Substitutions in a nanobody against a thioredoxin-like protein

The target was a thioredoxin-like fold domain-containing protein from Gammaproteobacteria incertae sedis.

Target sequence: MTPAQNLQADAANARAQGLPILLVFSAAHCPFCDLLDEEILKPMMISGDYTDKVILRNVDLDEYDTITDFEGRKSDPASLAQQYDINMTPTMLLLDPRGRELVKRIRGIGGAIEYFGADLDIEIDKARKKLRSREAAVSPLP

Starting nanobody (VHH), numbered sequentially along the chain: QVQLQESGGGLVQAGGSLRLSCAASGSTGIFIRAGWYRQAPGKQREFVAISRSRSTDYAGSVKGRFTISRDNAKNTVYLQMNSLEPEDTAVYYCNVRVSNRLYWGQGTQVTVSA

All structures and outcomes described here were computed rather than measured, and real binding may differ from these predictions.

The first step put isoleucine in place of Arg97 in the nanobody's CDR3, and the result was a large predicted loss. The arginine had formed a salt bridge with target Asp62, hydrogen bonded to the backbone of target Ala28 and rested against the adjacent Ala27. Isoleucine, shorter and unable to make either polar contact, only grazed this surface. The salt bridge from binder Arg33 to Asp62 also disappeared, so the acidic group probably lost much of its compensation.

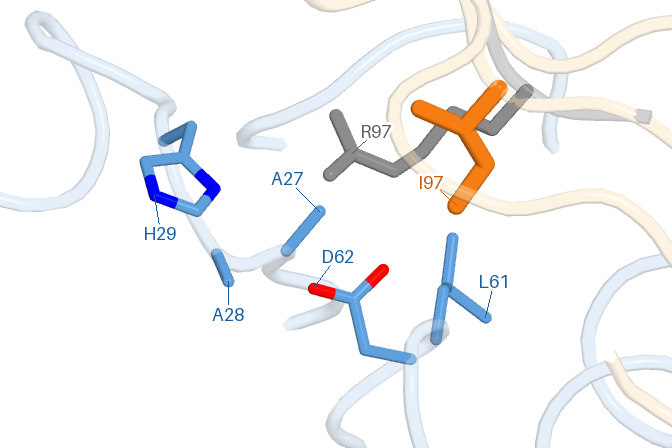
Isoleucine (orange) in place of Arg97 (gray), with target Ala27, Ala28, His29, Leu61 and Asp62 in blue. In every panel, a dashed line is a polar contact in that particular model; the text goes by what most predictions agree on, which may be fewer bonds.

Lysine in place of Asp57 in CDR2, together with lysine in place of Arg97, was predicted to weaken binding greatly. Asp57 had lain against target Tyr64 and hydrogen bonded to it, while Arg97 had linked target Ala28 and Asp62. The variant could not be placed reliably on the target, so neither lysine's contacts could be read and the loss could not be assigned to either. The starting design remained the reference, the best design so far.

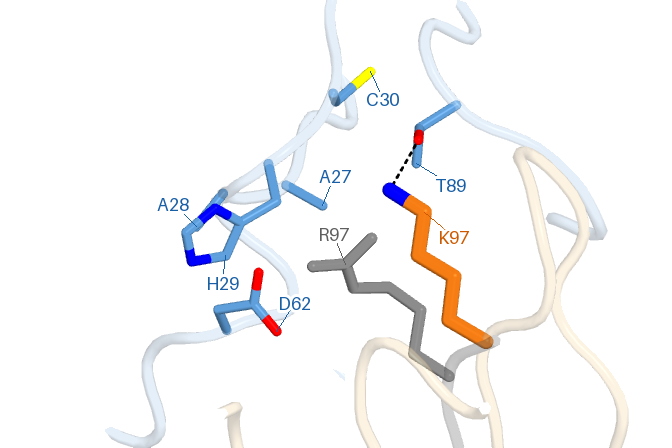
Lysine in place of Arg97, with target residues including Ala28, His29 and Asp62.

Phenylalanine in place of Leu102 in CDR3 gave a predicted gain and became the reference. Leucine had touched target Asn87 and shared a backbone hydrogen bond with it. Phenylalanine kept that bond, and its ring reached target Ala27, Leu61 and Thr89, suggesting that it filled a largely nonpolar hollow better than leucine had. Binder Arg97 shifted its close contact from target Ala27 to Asp62, and the backbone of framework Phe47 gained a hydrogen bond to target Asp76.

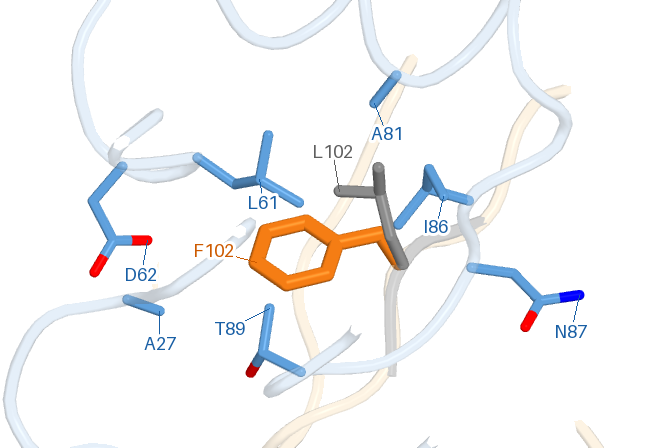
Phenylalanine in place of Leu102, with target residues including Ala27, Leu61, Asn87 and Thr89.

Valine in place of Arg54 in CDR2 was predicted to be neutral and was not kept. Neither side chain made a lasting contact with the target, which probably explains why removing a charge mattered so little. Elsewhere, binder Asn100 came against target Cys30 and gave up a hydrogen bond to the backbone of target Thr89.

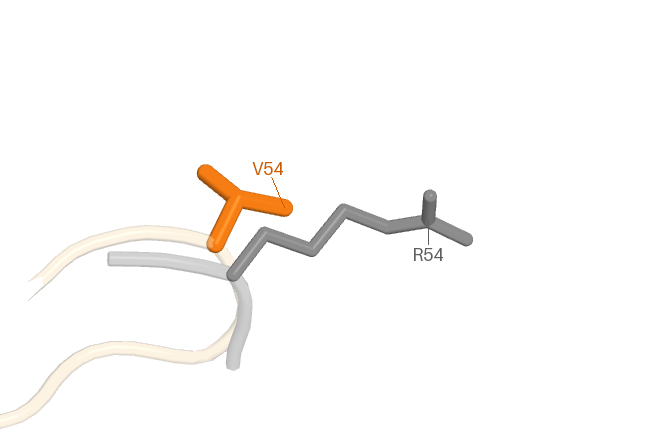
Valine in place of Arg54, with no target residue near enough to be drawn.

The next step, phenylalanine in place of Ile50 in CDR2, was predicted to be strongly deleterious. Both residues lay against target Tyr64, but with the ring present, the backbone of binder Phe47 lost its hydrogen bond to target Asp76. A plausible reading is that the space beside Tyr64 suited an aliphatic side chain, and that a bulkier, rigid ring disturbed the neighboring framework.

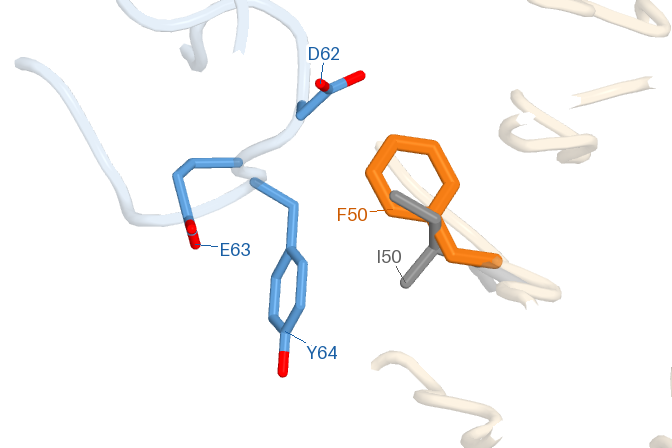
Phenylalanine in place of Ile50, with target Asp62, Glu63 and Tyr64.

Glutamate in place of Arg52 in CDR2 brought a large predicted loss. Arginine had formed a salt bridge with target Glu63 and a hydrogen bond to the backbone of target Asp62. Glutamate found no stable partner, and the bond from binder Phe47 to target Asp76 was lost as well. Reversing the charge beside two acidic residues probably turned attraction into repulsion.

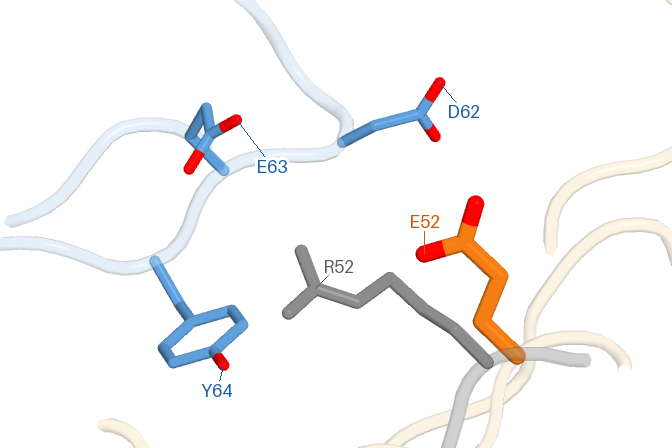
Glutamate in place of Arg52, with target Asp62, Glu63 and Tyr64.

Serine in place of Ile30 in CDR1 and phenylalanine in place of Arg101 in CDR3 were together predicted to strengthen binding, and both entered the reference. Position 30 had no persistent target contact before or after. At position 101, both side chains lay against target Met88, whose nonpolar, sulfur-containing side chain is a natural partner for an aromatic ring. That pairing may have helped, but the two substitutions were never separated. Binder Asn100 also traded a hydrogen bond to the backbone of target Thr89 for contact with target Cys30, an exchange already seen in a neutral step.

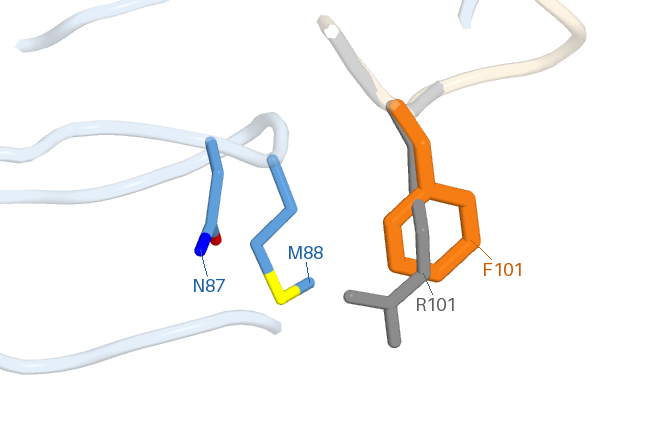
Phenylalanine in place of Arg101, with target Asn87 and Met88.

Glycine in place of Ser53 in CDR2, combined with threonine in place of Arg97, produced a large predicted loss. In the reference, Ser53 had no regular contact with the target, whereas Arg97 paired with target Asp62 and hydrogen bonded to the backbones of target Ala28 and His29. No dependable arrangement of the complex emerged. Removing the arginine was the likelier cause, although added flexibility from glycine could not be excluded.

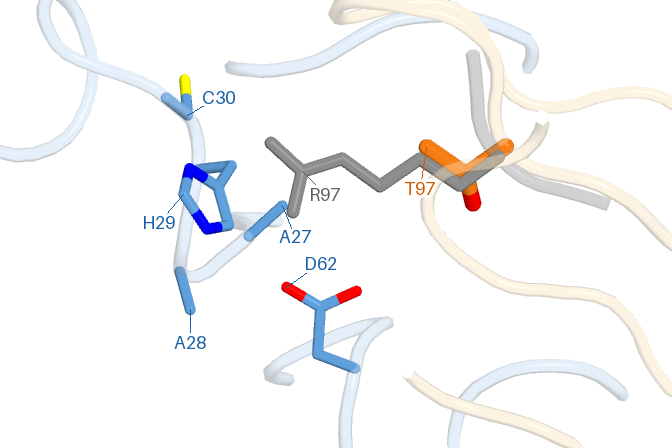
Threonine in place of Arg97, with target Ala27, Ala28, His29, Cys30 and Asp62.

Asparagine in place of Arg97, made alone, was predicted to weaken binding severely. The nanobody's position on the target again became uncertain, leaving no new contacts to interpret. Asparagine can donate hydrogen bonds, but it is short and uncharged, and presumably could not link target Asp62 to the backbone of Ala28 and His29 as arginine had.

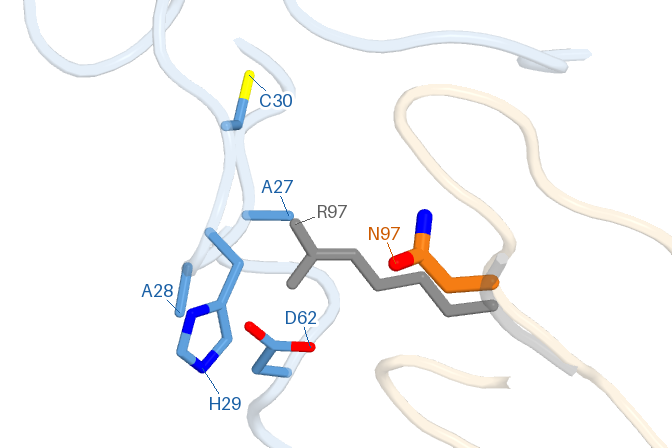
Asparagine in place of Arg97, with target Ala27, Ala28, His29, Cys30 and Asp62.

With lysine in place of Arg33 in CDR1 and glutamine in place of Phe102, the design showed a large predicted loss. Lysine preserved the hydrogen bond to the backbone of target Leu61 and the contact with Asp62. Glutamine kept the backbone bond with target Asn87 and added a bond to the backbone of Ile86, but lacked the ring's contacts with target Leu61 and Thr89. Binder Arg97 also lost its bond to target His29, and binder Asn100 left target Cys30. The new hydrogen bond evidently did not compensate, though each substitution's share of the loss was unresolved.

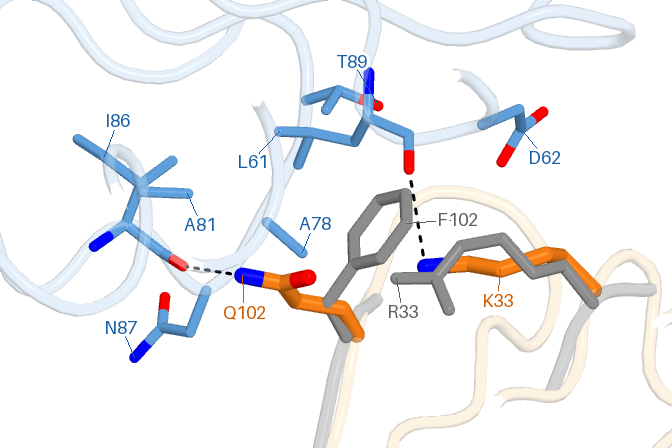
Glutamine in place of Phe102 and lysine in place of Arg33, with target residues including Leu61, Asp62, Ile86, Asn87 and Thr89.

Leucine in place of Ile50 left predicted binding essentially unchanged, and isoleucine stayed in the reference. Leucine met target Tyr64 as isoleucine had, and no other contact changed. Set beside the phenylalanine result, this suggested that size mattered more here than where the side chain branched.

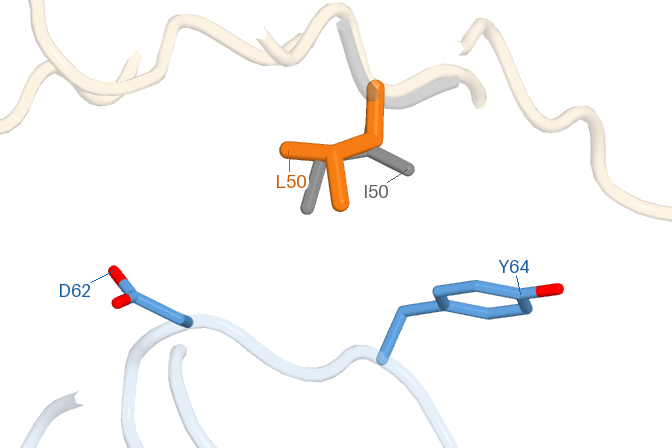
Leucine in place of Ile50, with target Asp62 and Tyr64.

Leucine in place of Arg97 was predicted to be highly deleterious. It merely brushed target Ala27 and Asp62, with neither the salt bridge nor the hydrogen bonds to the target backbone. Contacts shifted more widely too: binder Ile32 met target His29, binder Phe102 exchanged target Thr89 for Ala78, and framework Gln44 lost its hydrogen bond to target Asp69. As with isoleucine, a hydrocarbon seemed a poor match for a site offering a carboxylate and backbone carbonyls.

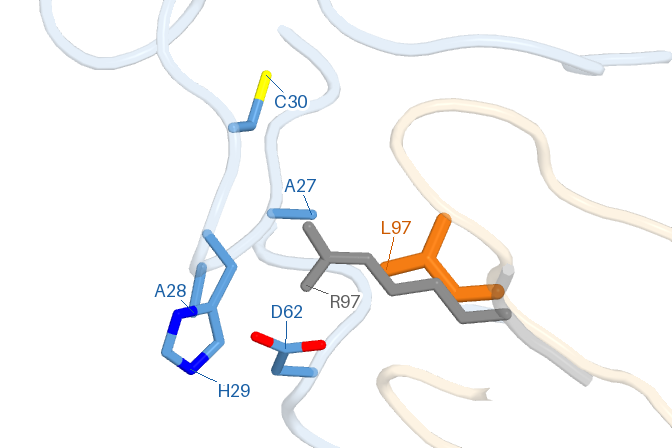
Leucine in place of Arg97, with target Ala27, Ala28, His29, Cys30 and Asp62.

Tyrosine in place of Asp57 was predicted to be neutral and was not carried forward. The new ring stayed in contact with target Tyr64 but did not reproduce the aspartate's hydrogen bond. Aromatic contact, or the removal of a negative charge, may have offset the missing bond.

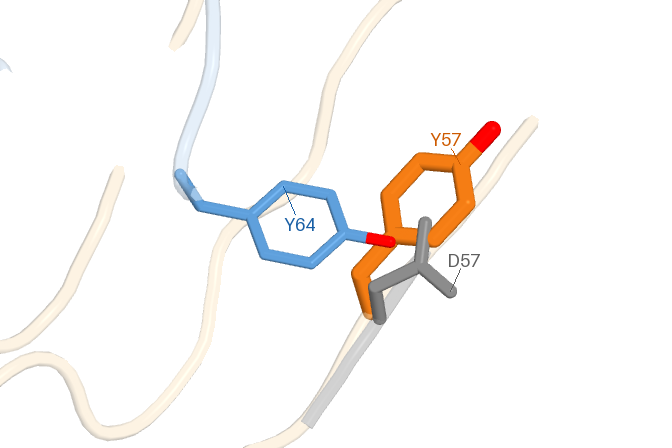
Tyrosine in place of Asp57, with target Tyr64.

Valine in place of Phe102 led to a predicted loss. Valine retained the backbone hydrogen bond and the contact with target Asn87, but did not reach target Leu61 or Thr89. As in the glutamine variant, binder Arg97 lost its bond to target His29 and binder Asn100 parted from target Cys30. Leucine, glutamine and valine had all kept the backbone bond, so the advantage of phenylalanine probably lay in the reach of its ring.

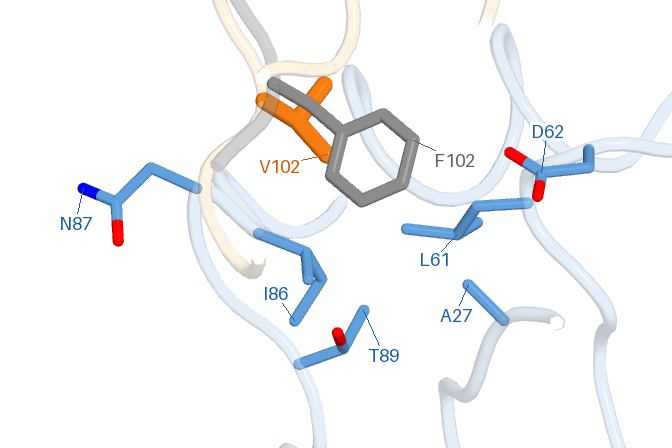
Valine in place of Phe102, with target residues including Leu61, Asn87 and Thr89.

Asparagine in place of Asp57 was predicted to be beneficial, and this design became the reference. Like aspartate, it lay against target Tyr64 and hydrogen bonded to it, so the contacts alone did not explain the gain. One possibility is that the neutral amide kept the bond while removing a negative charge from the neighborhood of target Asp62 and Glu63.

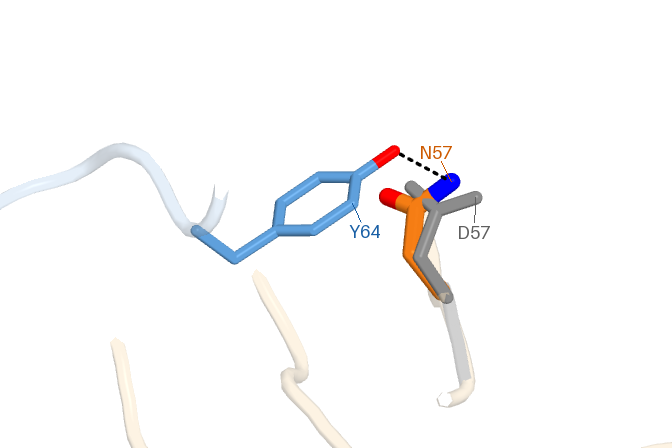
Asparagine in place of Asp57, with target Tyr64.

Glutamine in place of Arg33 was predicted to weaken binding. It still hydrogen bonded to the backbone of target Leu61 and touched Asp62, but could not form the salt bridge that arginine made with Asp62 in this reference. Binder Arg97 also sat less closely against that aspartate. The result pointed to a contribution from the positive charge beyond the hydrogen bond.

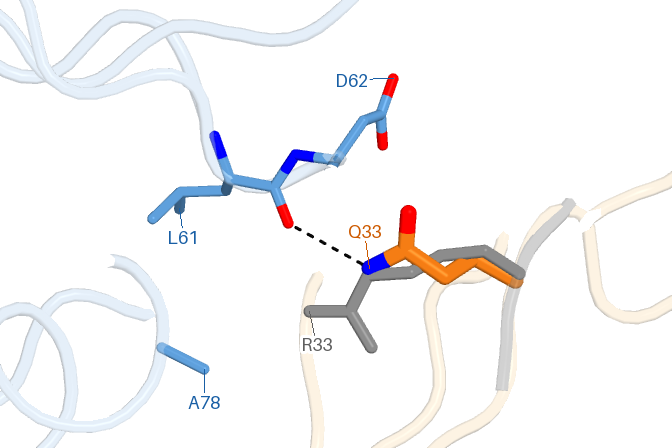
Glutamine in place of Arg33, with target Leu61, Asp62 and Ala78.

Methionine in place of Asn57 resulted in a large predicted loss. Contact with target Tyr64 persisted, but the hydrogen bond to it was gone. Tyrosine had also lacked that bond and yet matched aspartate, so the bond was probably only part of the explanation. Methionine was being compared with the more favorable asparagine, and its flexible chain may have offered less in return than an aromatic ring.

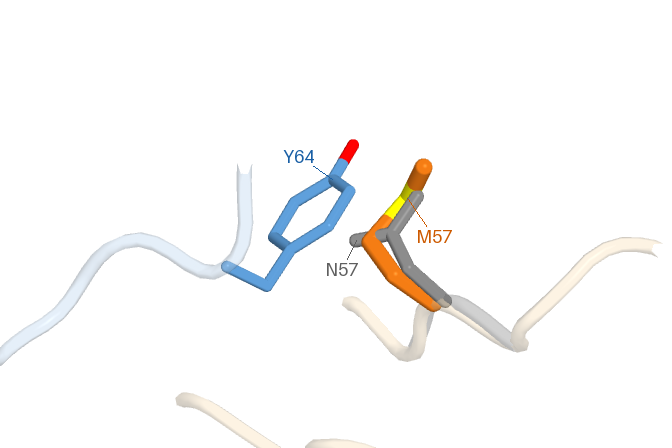
Methionine in place of Asn57, with target Tyr64.

The best design overall carried serine in place of Ile30, asparagine in place of Asp57, phenylalanine in place of Arg101 and phenylalanine in place of Leu102. It represented a large predicted gain over the start, and its interface was modelled with confidence.

Final sequence: QVQLQESGGGLVQAGGSLRLSCAASGSTGSFIRAGWYRQAPGKQREFVAISRSRSTNYAGSVKGRFTISRDNAKNTVYLQMNSLEPEDTAVYYCNVRVSNFFYWGQGTQVTVSA

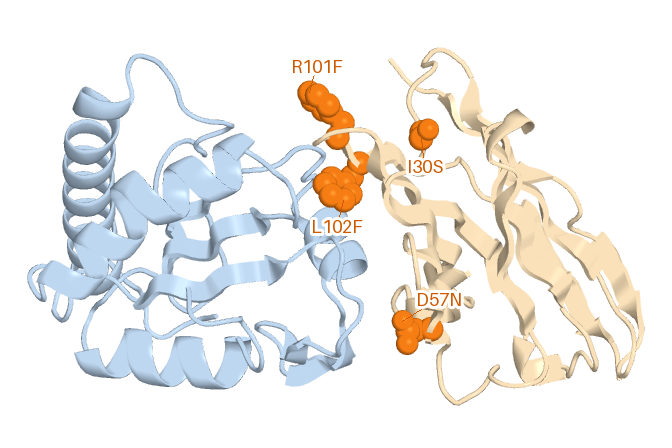
The whole final complex, with the target in pale blue, the nanobody in pale orange and the side chains that differ from the start as orange spheres.

The predictions favored a binder that met the target's acidic Asp62 and Glu63 with arginines at positions 33, 52 and 97, each combining a salt bridge with hydrogen bonding to the target backbone. Every variant lacking Arg97 suffered a large predicted loss, as did the charge reversal at 52, and a neutral amide at 33 was also unfavorable. In CDR3, they favored phenylalanine at 102, reaching target Ala27, Leu61 and Thr89 while its backbone paired with Asn87. Phenylalanine at 101 against target Met88 was supported only in combination with binder Ser30.

Around target Tyr64, the preference was for isoleucine or leucine at binder position 50 and a small, neutral hydrogen-bonding residue, asparagine, at 57. Framework Phe47 also met that tyrosine, while framework Tyr37, Gln44, Arg45 and Trp104 contacted the target between Arg73 and Gln82, though none of these was varied. Besides replacing the three arginines, the changes that the predictions argued against were a bulky ring at 50, methionine at 57 and a smaller side chain at 102.